The target is a helix-turn-helix protein from Alcaligenaceae.

Target sequence: MAEKKKSPEKGAVAGRRTANSTPIFTGTRSPRHVRVLQALMVLRKLTREELDRVAGASNGPDVVRQLRGKGLAVPCNLLPRIDRDGRPCEVGEYSLTPADRRAIVGWLKRQMLVEAGS

Starting nanobody, numbered sequentially along the chain: QVQLQESGGGLVQAGGSLRLSCAVSGITFIINDMYWYRQAPGKQRELVAIIIDSTYTLYADSAKGRFTISRDNTKNTVYLQMDNLKPEDTAVYYCNAYYGSRFYWGQGTQVTVSS

Predicted complex (target, then binder):
């Protein structure tokens, strides 16, 4: 007999709601993602202009959307500014939360410790 | 085969300067964005400086105003000029590249800043 089986539906402990939330970040292979994450780890914040330069195209916000789909928060705060022509505008400023930083550090440690130079 | 080789580390008194070099080989003519990291004893490896597209540079707060990353594409070499060094800068310094969906690291060069 199998034994068991009777076992109830499993995982009563594992049946928490967070299992249905956004995924937990485990890494990326995209060069644009890597550049953006490394830049955010170096700087506490990136403006939208810096983000576009780091990502290597005028689609930096799409890179952030992709990273959010992988489980990072990457908040963007809109700051009022005056543009070069004297007109009011808003500038996005991207950053990492402490949880984002922990997830990225964990990923980088796995890459650095296991694959030092190879 | 991509290879990175750091050099220029050593022992220096606080307030002094060092220039680190990272020679990159195995990438025939394309030098990707280049990074300098450091790892102090008992601490996590941390990113210090980035150079993108040969001219766009970013620095950690701990490095701003004291460190300068630069590159010479004709020599496939990246530099980290470190000025006004502090004992807290003591670490193994690594250059890093992300190429072909992989991270590449050098062996590191030790920088020791005595007070």
């Amino acid at each position: 007999m199998a034994e068991k089986k009777k076992s109830p539906e499993k995982g009563a402990v594992a049946g928490r709601r967070t299992a249905n939330s956004t995924p937990i970040f485990t890494g990326t292979r995209s060069p644009r993602h890597v550049r953006v994450l490394q830049a955010l780890m170096v700087l506490r914040k990136l403006t939208r202009e810096e983000l576009d330069r780091v990502a290597g195209a005028s689609n930096g916000p799409d890179v952030v959307r992709q990273l959010r789909g992988k489980g990072l928060a990457v908040p963007c705060n809109l700051l009022p500014r005056i543009d070069r022509d004297g007109r009011p505008c808003e500038v996005g400023e991207y950053s990492l939360t402490p949880a984002d930083r922990r997830a990225i550090v964990g990923w980088l440690k796995r890459q650095m410790l296991v694959e030092a130079g190879s | 085969q991509v290879q990175l080789q750091e050099s220029g580390g050593g022992l220096v008194q606080a307030g002094g300067s060092l220039r680190l070099s990272c020679a990159v080989s195995g990438i025939t003519f394309i030098i990707n964005d280049m990074y300098w990291y450091r790892q102090a004893p008992g601490k996590q490896r941390e990113l210090v400086a980035i150079i993108i597209d040969s001219t766009y540079t970013l620095y950690a707060d701990s490095a701003k105003g004291r460190f300068t990353i630069s590159r010479d594409n004709t020599k496939n070499t990246v530099y980290l000029q470190m000025d006004n060094l502090k004992p807290e800068d003591t670490a193994v310094y690594y250059c890093n590249a992300y190429y072909g969906s992989r991270f590449y690291w050098g062996q590191g060069t030790q920088v020791t800043v005595s007070s």

All structures and binding outcomes described here come from prediction, and none has been measured.

The first trial makes the mutation Tyr98Arg in the binder's CDR3 loop. For this variant, binding to the target probably deteriorates sharply. The tyrosine lies against the target's Arg29, Pro31 and Val34 and donates a hydrogen bond to the Arg29 backbone. With arginine, no reliable complex is predicted. A flexible, positively charged chain is plausibly a poor substitute for a flat ring on a partly nonpolar patch that already carries an arginine.

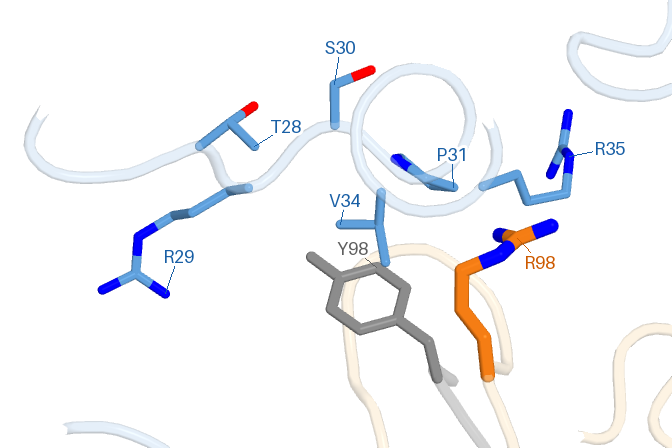
Tyr98Arg laid onto the earlier design's pose near target Arg29, Pro31 and Val34, with the old side chain gray, the new one orange and target residues blue. Here and below, any dashes link polar atoms that lie close in one sampled model; the text counts only contacts that most of the models share.

It seems that Phe103Tyr, also in CDR3, is strongly unfavorable to predicted binding when placed in the working design, still the starting nanobody. Phe103 rests among the target's Val34, Trp107, Leu108 and Gln111, a largely hydrophobic group, whereas the variant has no dependable placement. Only a hydroxyl has been added, which suggests that the site lacks either room or a hydrogen-bonding partner for it.

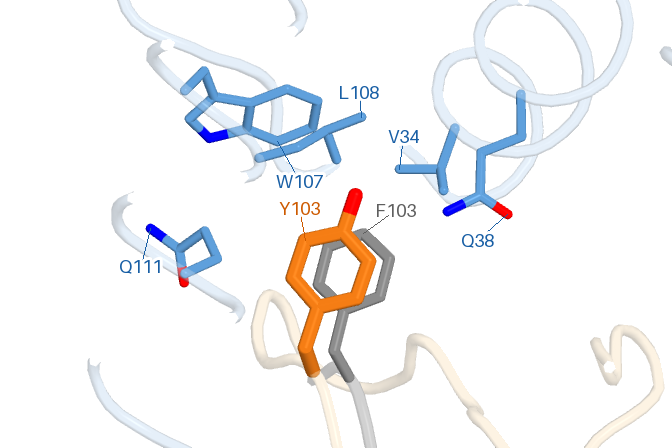
Phe103Tyr beside target Val34, Trp107, Leu108 and Gln111.

Against the target, the variant combining Tyr59Val in CDR2 with Tyr98Leu is predicted to perform worse than the working design. Tyr59 only grazes the target's Val42 and Leu43, while Tyr98 covers the patch from Arg29 to Val34. The variant's position is too uncertain for new contacts to be read. Losing the ring at 98 is a plausible cause, but the two mutations cannot be separated.

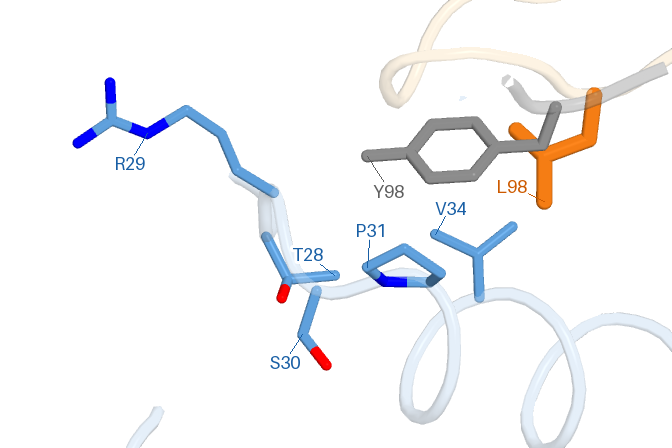
Tyr98Leu beside target Arg29, Pro31 and Val34.

For the Tyr35Thr variant, altered in CDR1, binding probably improves greatly. The tyrosine presses against the target's Gln38 and hydrogen-bonds to it, while the much shorter threonine scarcely reaches it. Elsewhere, the binder's Leu47 gains contact with target Met41, and its Ile50 loses contact with target Ala39.

These contacts do not by themselves explain the gain. One possibility is that the bulky ring crowds Gln38, which already has hydrogen-bonding partners in the binder's Tyr37 and Asn96, and that removing it lets the surfaces settle together. Tyr35Thr is carried forward in the working design.

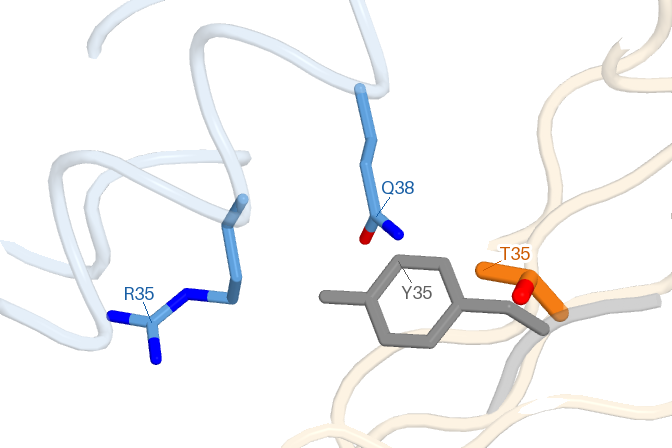
Tyr35Thr beside target Arg35 and Gln38.

It seems that Asn32Pro, in CDR1, is inconsequential for predicted binding. Neither residue makes lasting contact with the target, which may be why even a backbone-restricting proline is tolerated. In the variant, the binder's Tyr98 lies against target Arg29 and its Arg102 forms a salt bridge with target Glu115, without evident benefit. The working design keeps Asn32.

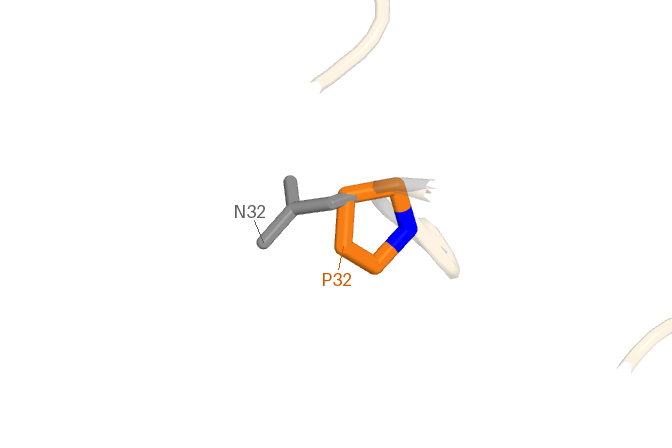
Asn32Pro, with no target residue close enough to be drawn.

Against the target, the variant with both Tyr98Ile and Ser101Asp in CDR3 is expected to perform far worse than the working design. Isoleucine still touches the target's Val34 but gives up Pro31 and the hydrogen bond to the Arg29 backbone. Aspartate leans on target Arg29 as the serine does and adds a backbone hydrogen bond to it, while the binder's Thr35 gains one to target Gln38. The new polar contacts may fail to repay the lost ring, although the aspartate could carry a cost of its own.

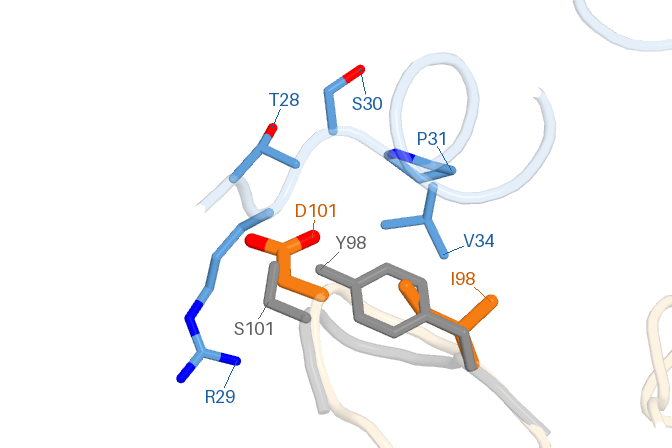
Tyr98Ile and Ser101Asp beside target Arg29, Pro31 and Val34.

For the Tyr98Met variant, binding probably deteriorates. Methionine reaches the target's Arg29 and Val34 but misses Pro31. The hydrogen bond to the Arg29 backbone now comes from the binder's Ser101, and Thr35 again bonds to target Gln38. Since this mutation stands alone, it suggests that hydrophobicity is not enough at 98. Aromatic faces stack well on proline rings, and a flexible chain offers no such surface.

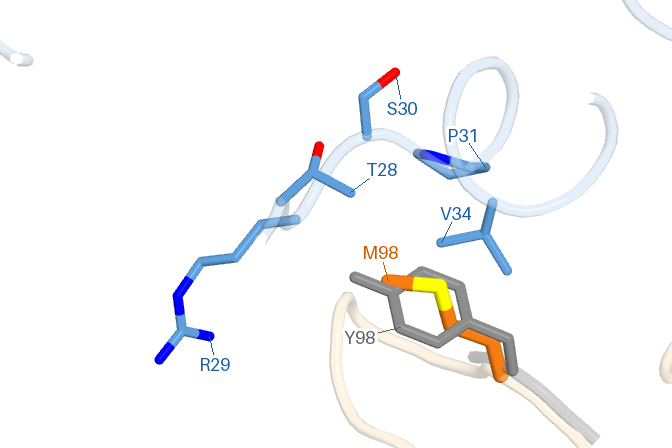
Tyr98Met beside target Arg29, Pro31 and Val34.

It seems that Ser101Asn makes little difference to predicted binding. Serine and asparagine both rest against the target's Arg29, so the larger amide neither adds a partner nor loses one. The position appears to accept either small, neutral polar residue, and Ser101 stays in the working design.

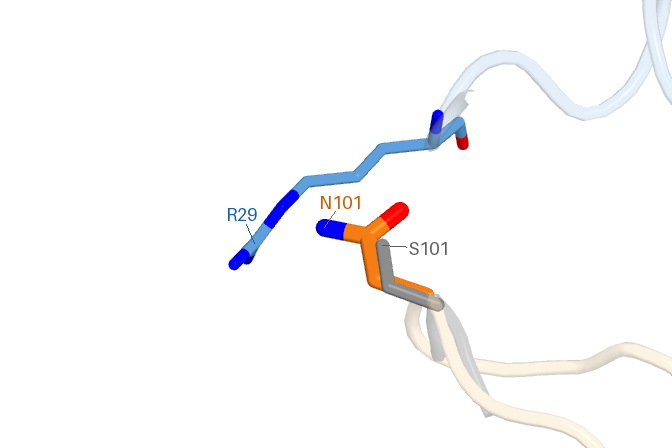
Ser101Asn beside target Arg29.

Against the target, the Tyr98Ser variant is predicted to perform far worse than the working design. The tyrosine's contacts with target Arg29, Pro31 and Val34 give way to a complex that cannot be modelled with confidence. Serine retains a hydroxyl, but is presumably too short to put it in the same place or to cover the nonpolar surface.

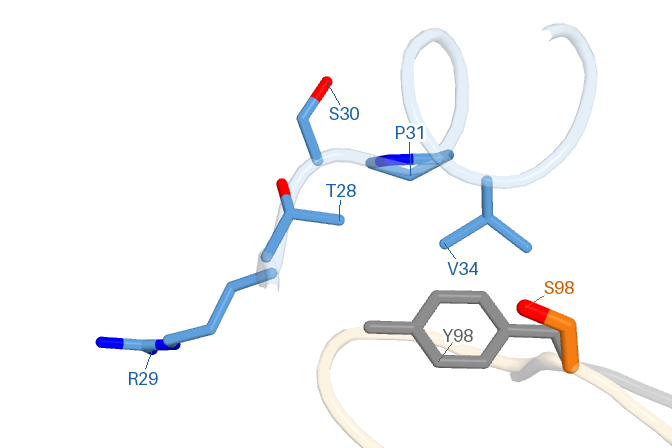
Tyr98Ser beside target Arg29, Pro31 and Val34.

For the Leu58Phe variant, altered in CDR2, binding probably weakens a great deal. Leucine fits against the target's Ala39 and Leu43. Phenylalanine keeps Leu43 but trades Ala39 for Val54, and in the binder's framework Gln44 meets target Lys109 while Trp105 meets target Glu115. Those distant changes hint that the larger, rigid ring shifts the whole binder. The nonpolar surface here seems to select for shape as well as hydrophobicity.

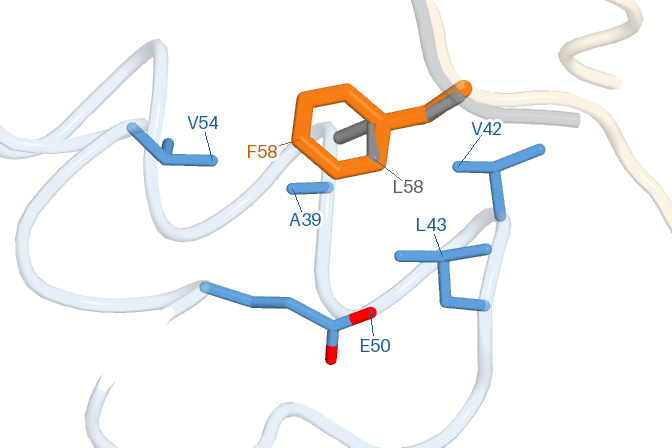
Leu58Phe beside target Ala39, Leu43 and Val54.

It seems that Phe103Arg, when placed in the working design, is highly unfavorable to predicted binding. No trustworthy arrangement replaces the one in which phenylalanine nestles against the target's Val34, Trp107, Leu108 and Gln111. Arginine would bring a charge among mostly nonpolar side chains, and the cost of stripping away its water is a likely obstacle.

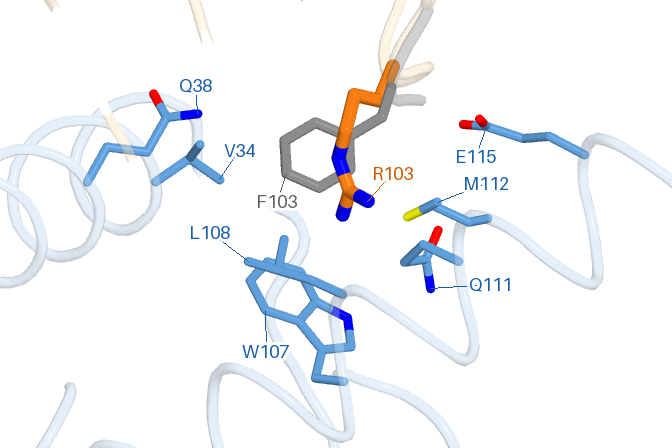
Phe103Arg laid onto the earlier design's pose near target Val34, Trp107, Leu108 and Gln111.

Against the target, the variant pairing Tyr56His with Leu58Asp in CDR2 is expected to perform far worse than the working design. Tyr56 normally lies along the target's Arg53, and Leu58 against Ala39 and Leu43, but the variant finds no convincing position. Histidine offers the arginine a smaller ring, and aspartate puts a charge on a hydrophobic surface. The latter looks more costly on chemical grounds, though neither is tested alone.

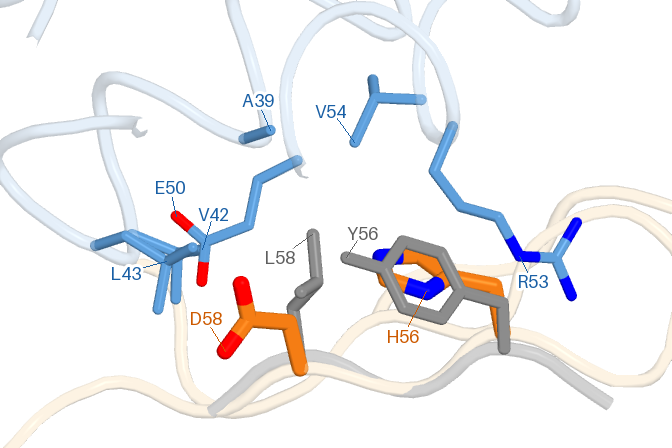
Tyr56His and Leu58Asp laid onto the earlier design's pose near target Ala39, Leu43 and Arg53.

For the Phe103Tyr variant, now made with Thr35 present, binding probably falls steeply again. As before, the phenylalanine's fit against target Val34, Trp107, Leu108 and Gln111 is replaced by an uncertain complex. The same result in both backgrounds supports the inference that this site has no place for a hydroxyl at the tip of the ring.

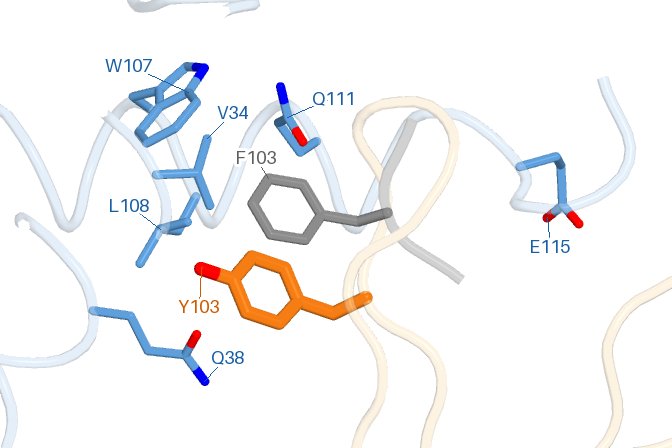
Phe103Tyr beside target Val34, Gln38, Trp107, Leu108 and Gln111.

It seems that Tyr98Phe and Ser101Gly, placed together in the working design, are favorable to predicted binding. Phenylalanine cannot make the hydrogen bond to the target's Arg29 backbone, but it lies against Arg29, Pro31 and Val34 and also reaches Trp107. Glycine only brushes target Thr28, Arg29 and Gln111. The binder's Phe103 gains a backbone hydrogen bond to target Gln111, while Leu47 loses contact with target Met41.

The tyrosine's hydrogen bond thus appears dispensable in this setting. A ring without a hydroxyl may sit closer to Trp107, and glycine may give the loop freedom to adjust, but the credit cannot be divided. Both mutations join the working design.

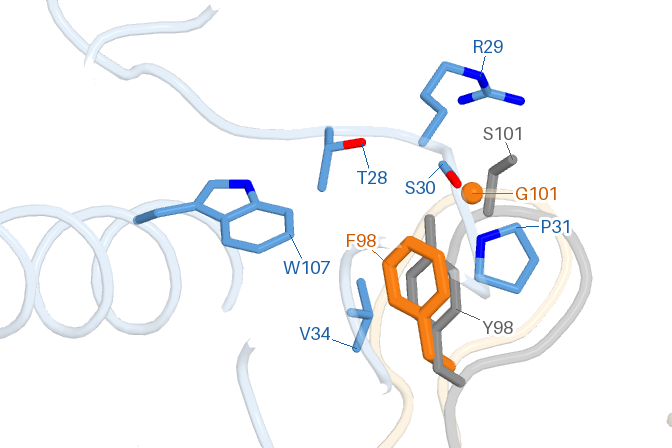
Tyr98Phe and Ser101Gly beside target Thr28, Arg29, Pro31, Val34 and Trp107.

Against the target, the Ile52Gly variant is predicted to perform worse than the working design. Ile52, in CDR2, rests on the target's Arg35, whereas glycine makes no sustained contact. The binder's Tyr56 also loses its hold on target Arg53. The isoleucine may therefore both cover the nonpolar stem of Arg35 and support the neighboring part of its loop. It is retained.

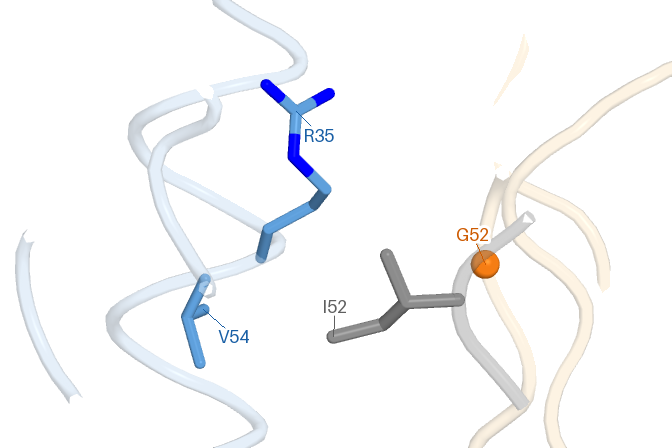
Ile52Gly beside target Arg35 and Val54.

For the variant combining Ile52Tyr with Phe103Asn, binding probably declines. Tyrosine keeps the contact with the target's Arg35, adds a hydrogen bond to its backbone and reaches Val54. Asparagine hydrogen-bonds to target Gln111 but abandons Val34, Trp107 and Leu108. The lost hydrophobic contact is the likelier cause, in keeping with the other replacements at 103, and the merit of Tyr52 alone remains unknown.

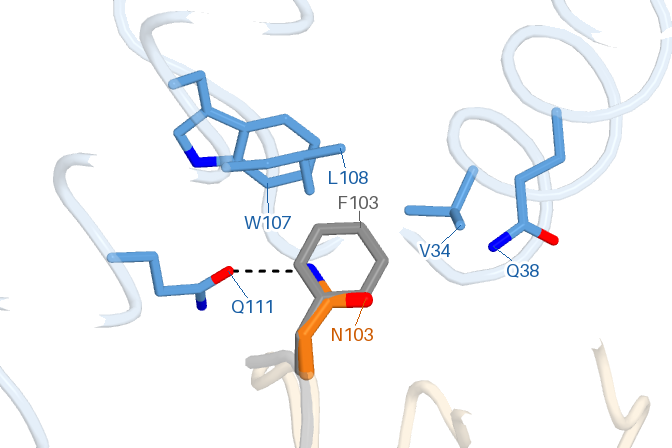
Phe103Asn beside target Val34, Trp107, Leu108 and Gln111.

The best design overall carries Tyr35Thr, Tyr98Phe and Ser101Gly. It is predicted to bind far better than the starting nanobody, with a confidently modelled interface.

Final sequence: QVQLQESGGGLVQAGGSLRLSCAVSGITFIINDMTWYRQAPGKQRELVAIIIDSTYTLYADSAKGRFTISRDNTKNTVYLQMDNLKPEDTAVYYCNAFYGGRFYWGQGTQVTVSS

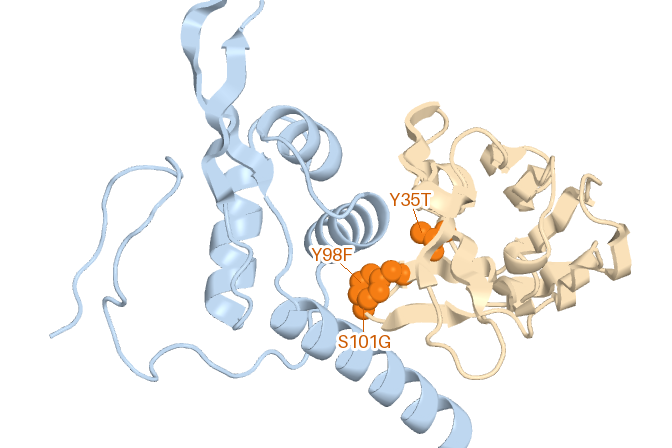
The whole final complex, with the target pale blue, the binder pale orange and the side chains that differ from the start as orange spheres.

For this target, the predictions favor aromatic rings at binder positions 98 and 103, over the surface formed by target Pro31, Val34, Trp107 and Leu108. Position 103 prefers phenylalanine, even to tyrosine. Position 98 accepts tyrosine and does best as phenylalanine paired with glycine at 101. Aliphatic, small polar or charged residues at 98, and polar or charged ones at 103, are best avoided.

Around the target's Gln38, the predictions favor threonine over a bulky tyrosine at binder position 35, with Tyr37 and Asn96 supplying hydrogen bonds. The binder's Leu47, Ile50 and Leu58 cover the nonpolar stretch around target Val42, and position 58 is better left as leucine than given a ring or, probably, a charge. Position 52 benefits from a side chain that reaches target Arg35.

The modelled interface is completed by the binder's Asp33 in a salt bridge with target Arg35, Tyr56 against target Arg53 and Val54, and Arg45 and Trp105 against target Met112, though none of these is tested alone. Throughout, the predictions favor well-fitted nonpolar contact over extra hydrogen bonds gained at its expense.